Student: How does a binder grip a surface where charged side chains of both signs lie among prolines and other nonpolar groups, spread over strands and loops? That is the problem posed by this site on an aldehyde-activating protein from Alphaproteobacteria.

The target sequence is: MRYKTQNDPLRVTIYHCKFCQRATGAAYMVEPIFRETDLQITKGSSAAYDHCSGGSGKLVHIHFCAVCGTKLYLTFERFADVCGVFAGTFDDPNWFDIKPENSKHIFIDVARHETILPPNVACFSEHAMRNDGTPLEPVVFDQPQIVSSRPL

The starting design, a helical minibinder of 89 residues, is: GDPHLEAMLREARDYPEAREQIRLLHRRARRFVRRNGARLSPASKEGYIAHQEGELLFFLQSVFPGMPPELARRLAEMMREAVAALFRQ

Here is the predicted structure of the unmutated complex.
């Protein structure tokens, strides 16, 4: 599986929701977002599985390798011209930077316990965004935060 | 009122849904700055400012593929300055 990109990601979302935990088999998804036209699959074939988002009712299309089953990228019924890549599937997963300026953490209320959330970056609680599109206000920490099941 | 907001709305005159998102993001930024601005370090303020710029750019690029890319980028840069100005008030 090979990707070719013309530009840096539009955003990098650190996605802690339960769907992303299950989809990756890890604590969270590192999801660089691209215009579809900026990302080209240059080798391999893919299949798609449609996941219905519990929050919006819209489809998220999970593209995976038809040969090995590796999940590659997401496309969205809700956002027609962008895709979200499972960053670990790039040949060099570090080819782009993750900075406070280009990233956000979302669904931190269900993040894997003991996850360290970075300072100086917008973080959002889990929130079922209604179809009206109303988002939550972010929290921005001045110090690293450890996700815990109980406040002290 | 806010001259940064008004400038963004003029630039987005031909895009009613973009104007609505600009108003929403600016209102949220104003509330956030009022609630949090005094306690935030300079690095955290810059993180929030960059976040607001990035959110507008992402929205414009994902919802309006026909919008000229330079207009989307200019609006996002104006949002960055608008939010920075809120912290200076």
């Amino acid at each position: 599986m090979r990707y070719k990109t013309q530009n840096d990601p539009l955003r990098v979302t650190i996605y802690h929701c339960k769907f992303c935990q299950r989809a990756t088999g890890a604590a969270y998804m590192v999801e660089p977002i691209f215009r579809e036209t900026d990302l080209q699959i240059t080798k391999g074939s893919s299949a798609a599985y449609d996941h219905c988002s519990g929050g919006s009712g819209k489809l998220v299309h999970i593209h995976f390798c038809a040969v090995c089953g590796t999940k590659l990228y997401l496309t969205f019924e809700r956002f027609a011209d962008v895709c979200g890549v499972f960053a670990g599937t790039f040949d060099d997963p570090n080819w782009f930077d993750i900075k406070p300026e280009n990233s956000k953490h979302i669904f931190i209320d269900v993040a894997r316990h003991e996850t360290i959330l970075p300072p100086n970056v917008a973080c959002f609680s889990e929130h079922a965004m209604r179809n009206d599109g109303t988002p939550l206000e972010p929290v921005v920490f001045d110090q690293p935060q450890i996700v815990s099941s109980r406040p002290l | 009122g806010d001259p940064h907001l008004e400038a963004m709305l003029r630039e987005a005159r031909d895009y009613p849904e973009a104007r609505e998102q600009i108003r929403l993001l600016h209102r949220r930024a104003r509330r956030f700055v009022r609630r949090n601005g005094a306690r935030l370090s300079p690095a955290s303020k810059e993180g929030y400012i960059a976040h607001q710029e990035g959110e507008l750019l992402f929205f414009l690029q994902s919802v309006f593929p026909g919008m000229p890319p330079e207009l989307a980028r200019r609006l996002a840069e104006m949002m960055r300055e608008a939010v920075a100005a809120l912290f200076r008030q």

Tutor: It has to match shape and charge together, since polar groups that give up water need new partners. Every structure and binding change here is computed by a model, not measured.

Student: Weaker or stronger: the binder with Val63→Arg?

Tutor: Stronger, the model predicts, so this candidate becomes the running best. Val63, in the binder's helix 3, has no steady target contact. Arginine just grazes target Phe79 and Asn131, while binder Ser62 stops packing against target Val82. A long polar side chain may suit this rim position, but such faint contacts hardly explain the gain.

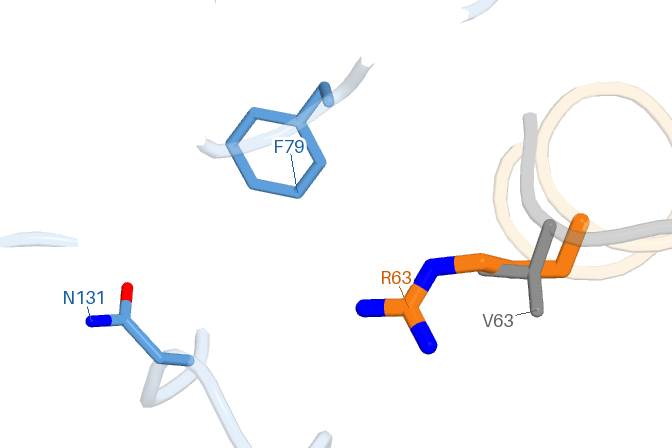
Val63→Arg, with the old side chain gray, the new one orange, and target Phe79 and Asn131 blue. Only one of the repeated predictions is pictured each time, with dashes for its possible hydrogen bonds; some don't hold up in repeat predictions, and the text doesn't count them.

Student: If Arg39→Ile/Glu55→His/Pro65→Gln were made, would you call the result a stronger or weaker binder?

Tutor: Weaker, by prediction, so the running best stands. Glu55 in helix 3 forms salt bridges with target Arg11 and Lys104; histidine loses both and rests against target Met129. Position 39 in helix 2 stays marginal, and loop residue Gln65 gains a hydrogen bond to target Asp81. The lost charge pairs are the likeliest cause, though three simultaneous replacements leave that unproven.

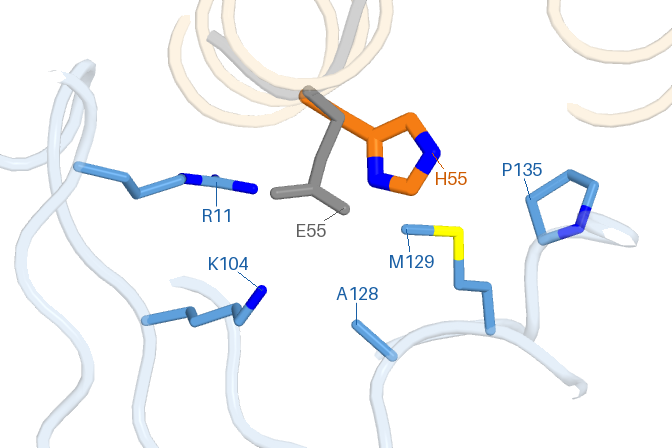
Glu55→His, with target Arg11, Lys104 and Met129 among the residues drawn.

Student: Is the Arg27→Asp variant expected to keep, gain or lose binding?

Tutor: It is expected to gain binding, and the replacement is carried forward. Neither side chain at this helix 2 position steadily touches the target, but neighbouring binder Arg28 now lies against target Glu137. Reversing the charge may help that neighbour settle by the acidic side chain, which would be an indirect effect.

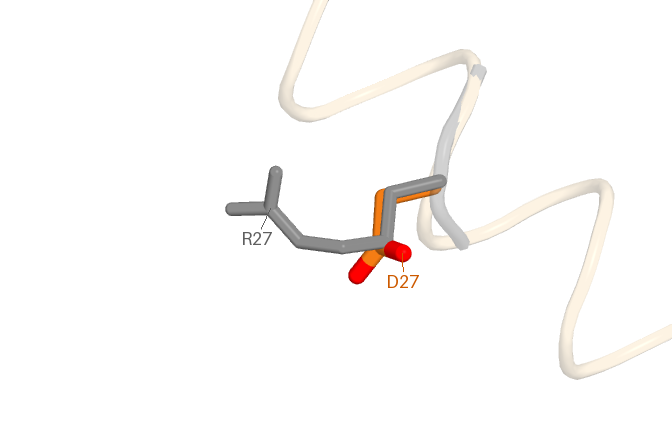
Arg27→Asp, with no target residue near enough to be drawn.

Student: Does Ser44→Gln leave the target bound more firmly than the running best does?

Tutor: No, far less firmly in the prediction. Ser44 in helix 3 hydrogen-bonds to target Asn120, Asp142 and the backbone of Phe141. Glutamine instead bonds to the backbone of target Val140 and presses on Val140 and Asp142. Meanwhile binder Gln21, Leu25 and Arg28 lose contacts along helix 2, which suggests that the longer side chain shifts the whole binder.

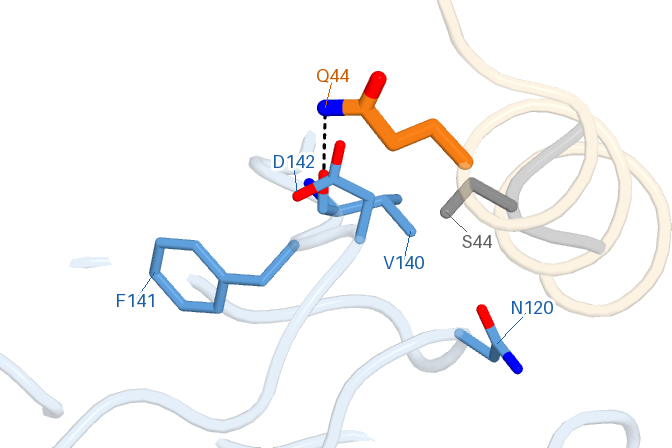
Ser44→Gln beside target Asn120, Val140, Phe141 and Asp142.

Student: What is the expected binding outcome of Arg35→Asn, relative to the running best?

Tutor: Binding is expected to be greatly impaired. The binder's Arg35, in helix 2, makes a salt bridge with target Glu137. Asparagine is neutral and much shorter, and scarcely reaches that glutamate. Binder Ser44 gains a backbone hydrogen bond to target Asn120, but this apparently cannot make up for the missing charge and reach.

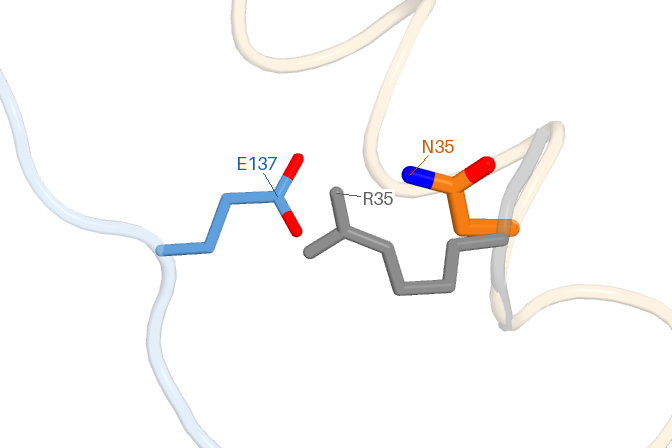
Binder Arg35→Asn beside target Glu137.

Student: Weaker or stronger: the binder with Ser44→Ala?

Tutor: Neither; predicted binding is about the same, and serine stays. Alanine gives up the hydroxyl's hydrogen bonds to target Asn120, Phe141 and Asp142, and has only a backbone bond to Asn120. Set beside the glutamine result, this suggests that small size matters more here than those bonds, which may only repay the cost of taking a hydroxyl out of water.

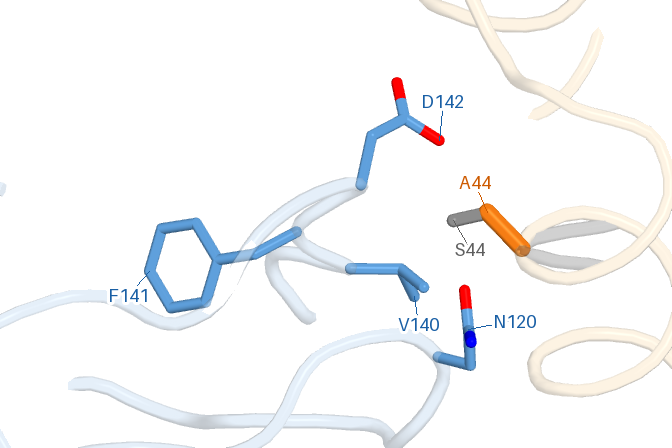
Ser44→Ala with target Asn120, Val140, Phe141 and Asp142.

Student: If Phe32→Tyr/Leu40→Val/Gln61→Asp were made, would the binder be stronger or weaker?

Tutor: Far weaker, says the model, which cannot place this candidate reliably on the target. In the running best, Phe32 in helix 2 covers target Glu137, Pro138 and Val140, loop residue Leu40 brushes target Val140 and Asp142, and Gln61 in helix 3 lies against target Leu10 and Arg35. An added hydroxyl or a short acid could disturb that packing, but no single replacement can be blamed.

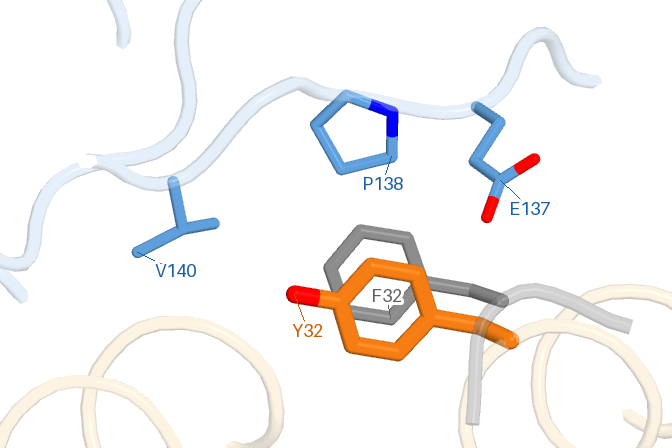
Phe32→Tyr with target Glu137, Pro138 and Val140.

Student: Should I expect Glu53→Lys to keep, gain or lose binding?

Tutor: A gain is predicted, and Lys53 joins the running best. This helix 3 position makes no lasting target contact before or after, although binder Arg35 adds packing against target Glu137. Longer-range electrostatics might contribute, but the contacts leave the cause open. Net charge alone is a poor explanation, since the opposite reversal helps at position 27.

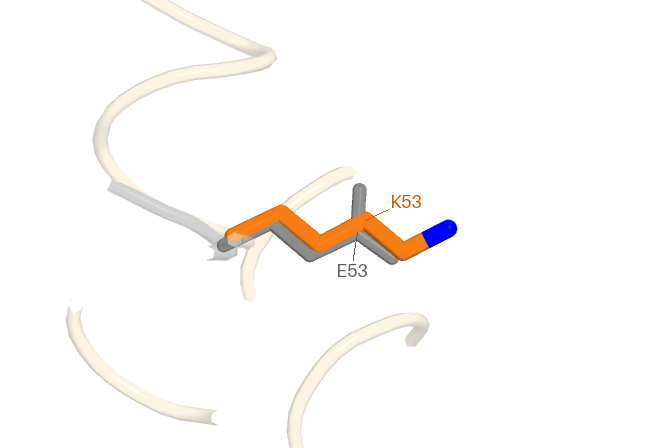
Glu53→Lys, with no target residue close enough to show.

Student: Does Ser44→Leu hold the target more firmly than the running best does?

Tutor: No, much less firmly, as modelled. Serine's hydrogen bonds to target Asn120, Phe141 and Asp142 give way to a complex too uncertain for its contacts to be read. Polar glutamine and nonpolar leucine both fare badly while alanine is tolerated, so lack of room is the most consistent inference.

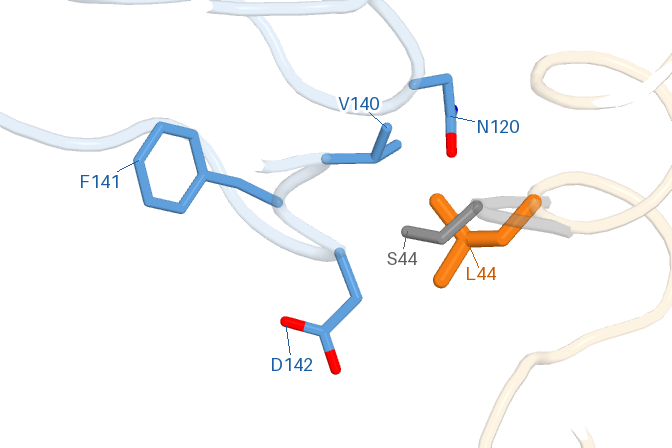
Ser44→Leu with target Asn120, Val140, Phe141 and Asp142.

Student: Give the expected outcome of Val83→Thr relative to the running best.

Tutor: Binding is expected to be comparable, and valine is retained. Position 83 lies in helix 4, where neither residue engages the target. Threonine has nearly the same branched shape as valine, so it plausibly leaves the binding face undisturbed.

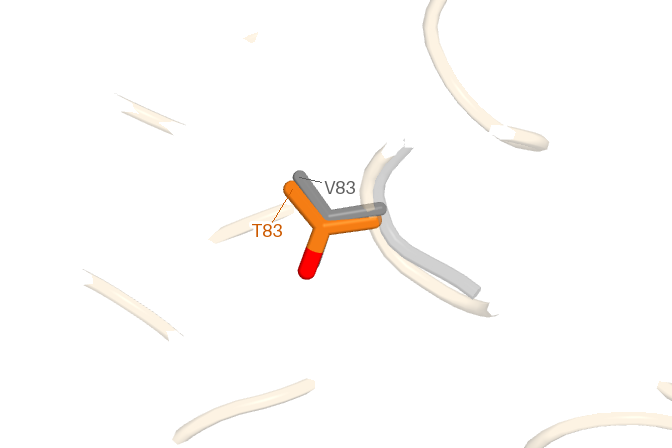
Val83→Thr, with no target residue within drawing range.

Student: Weaker or stronger: the binder with Gln61→Glu?

Tutor: Weaker, according to the prediction. Gln61 rests on target Leu10 and uses its backbone to hydrogen-bond to the target's Arg35. Glutamate keeps the leucine contact and forms a salt bridge with that arginine. The pairing looks attractive, but stripping water from a carboxylate beside a nonpolar residue may cost more than the bridge returns.

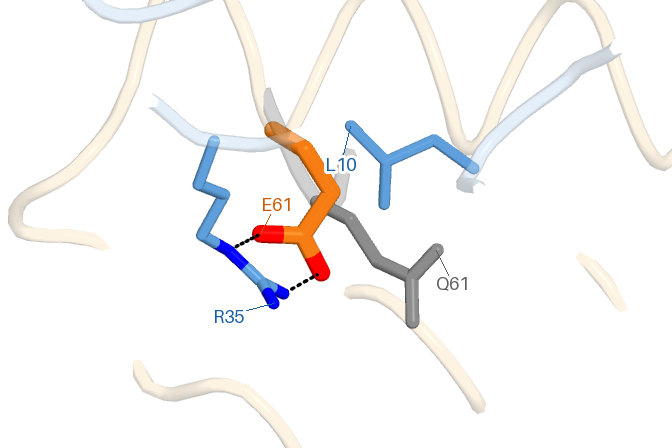
Gln61→Glu beside target Leu10 and Arg35.

Student: If Gly54→Asp were made, would you call the result stronger or weaker?

Tutor: Much weaker, as computed. Gly54 in helix 3 only skims target Arg11 and Glu101. Aspartate gains a salt bridge to Arg11, but helix 2 contacts rearrange: binder Arg28 loses its bridge to target Glu137, and binder Arg31 takes one up. Glycine probably allows a close approach that aspartate obstructs, and repulsion from target Glu101 may add to the cost.

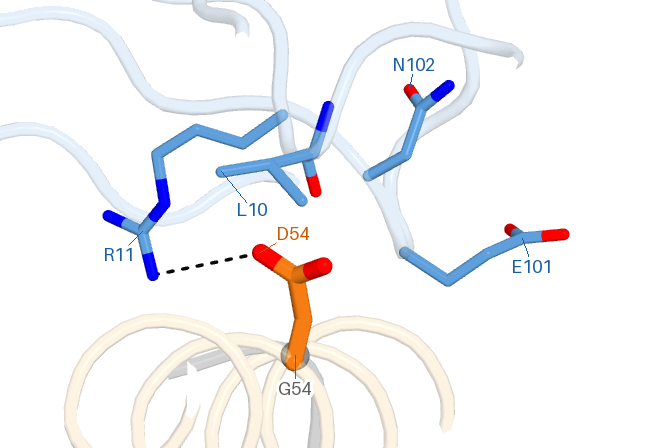
Gly54→Asp with target Leu10, Arg11, Glu101 and Asn102.

Student: Is Arg28→Ala/Ser41→Arg/Ser62→Val expected to keep, gain or lose binding?

Tutor: It is expected to gain, and all three replacements are carried forward. In helix 2, Ala28 still touches target Pro135 but gives up arginine's hydrogen bond to that residue's backbone, its packing against Leu136 and Glu137, and its salt bridge. In the loop, Arg41 keeps a backbone bond to target Asp142 and trades serine's side-chain bond for packing. In helix 3, Val62 sits against target Val82, which serine hardly reaches. That nonpolar contact is a plausible benefit, but the credit belongs to the set.

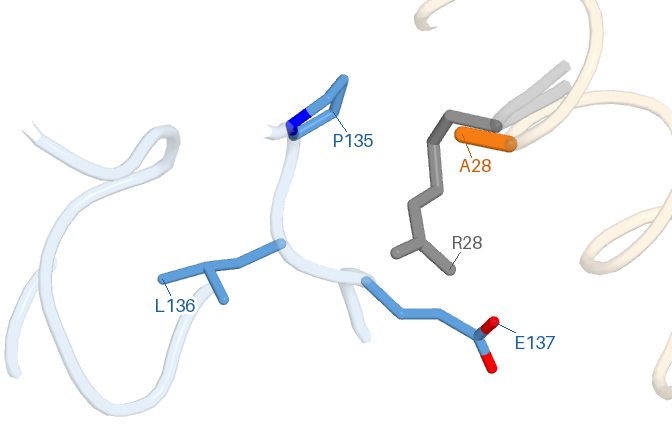
Arg28→Ala beside target Pro135, Leu136 and Glu137.

Student: Does His51→Phe leave the target more firmly bound than the running best does?

Tutor: No, far less firmly by prediction, and no trustworthy bound arrangement emerges. His51 in helix 3 hydrogen-bonds to target Arg11 while nestling against target Lys104, Ala122 and Phe124. Phenylalanine offers a larger ring with no nitrogen to accept that bond, so the site seems to need histidine's polarity, its compactness, or both.

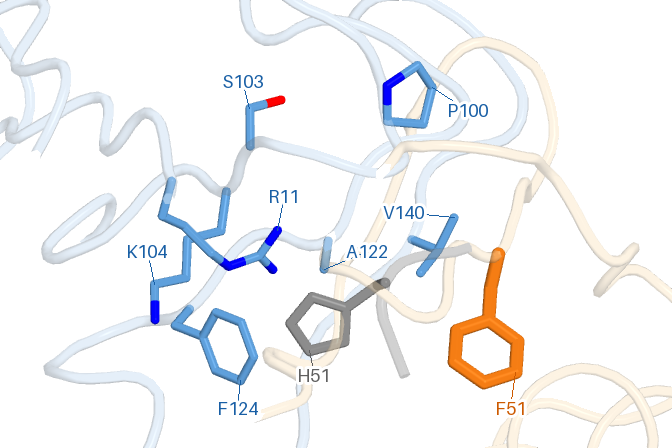
His51→Phe laid onto the earlier design's pose, with target residues including Arg11, Lys104, Ala122 and Phe124.

Student: What outcome is expected for Tyr48→Lys against the running best?

Tutor: Predicted binding is severely impaired. Tyr48 in helix 3 lies over target Pro138 and Val140, which lysine only grazes. Binder Gln21, Leu25 and Phe32 also lose contacts, though Asn36 and Ser44 gain some. A broad aromatic ring suits proline and valine, and a thin, charged chain probably cannot cover them as well.

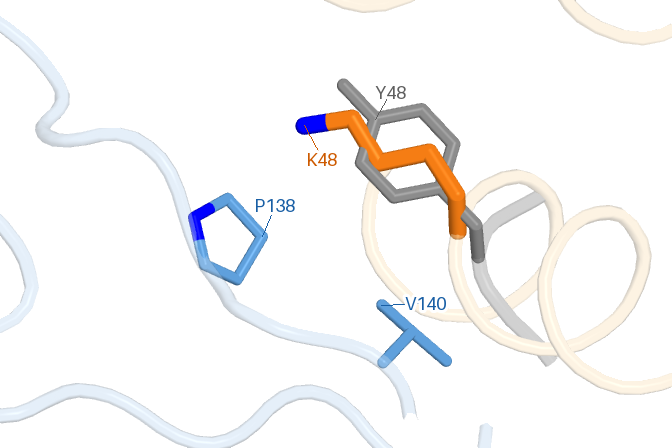
Tyr48→Lys with target Pro138 and Val140.

Student: Weaker or stronger: the binder with Ala43→Gln?

Tutor: Neither; modelled binding is about the same, so alanine stays. Both residues make only glancing contact with target Asn120 from the start of helix 3. The extra length presumably extends into solvent, an option that neighbouring position 44 seems to lack.

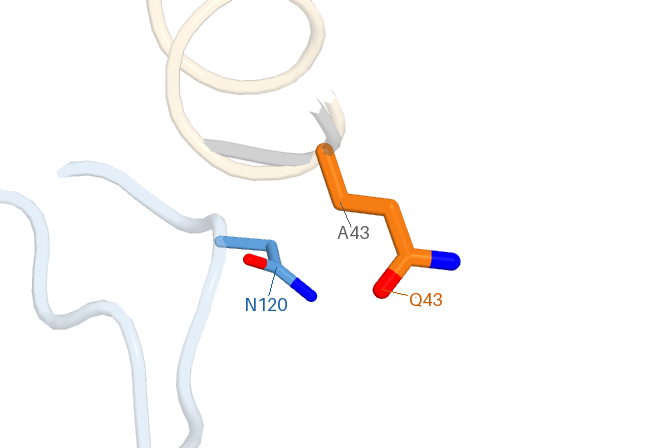
Ala43→Gln near target Asn120.

Student: Which candidate is best overall?

Tutor: The one carrying Arg27→Asp/Arg28→Ala/Ser41→Arg/Glu53→Lys/Ser62→Val/Val63→Arg. It is predicted to bind far better than the starting design, and its interface is modelled with confidence.

Its sequence is: GDPHLEAMLREARDYPEAREQIRLLHDAARRFVRRNGARLRPASKEGYIAHQKGELLFFLQVRFPGMPPELARRLAEMMREAVAALFRQ

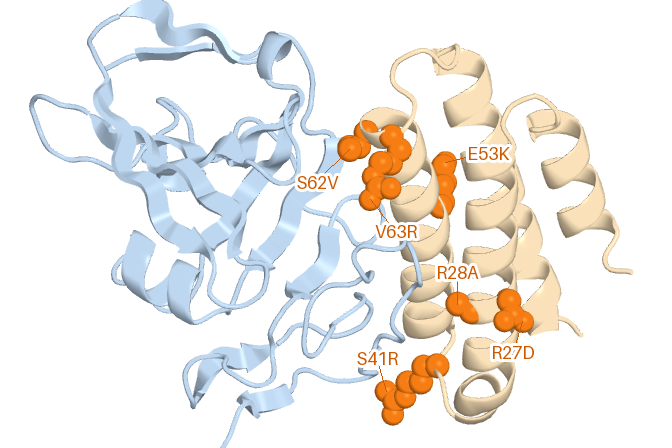
The whole final complex, with the target pale blue, the binder pale orange, and side chains that differ from the start as orange spheres.

Student: What does this target want from a binder?

Tutor: The predictions favor aromatic cover for target Pro138 and Val140, supplied by Tyr48 and Phe32, and a long positive side chain at binder position 35 to meet target Glu137. They favor histidine at 51 and an acid at 55 facing target Arg11 and Lys104, a small residue at 44, glycine at 54, and neutral glutamine at 61. The evidence for positions 32 and 55 is less direct, because they change only in combinations.

Nonpolar contacts complete the modelled interface: binder Leu24, Leu25 and Ala28 on target Pro135, Phe58 on target Leu10, Arg11 and Ile33, and Val62 on target Val82. Around it, the predictions favor Asp27, Lys53 and Arg63, for reasons the contacts do not settle. They argue against bulk at 44, phenylalanine at 51, lysine at 48, and acids at 54 or 61, even where those acids form a new salt bridge.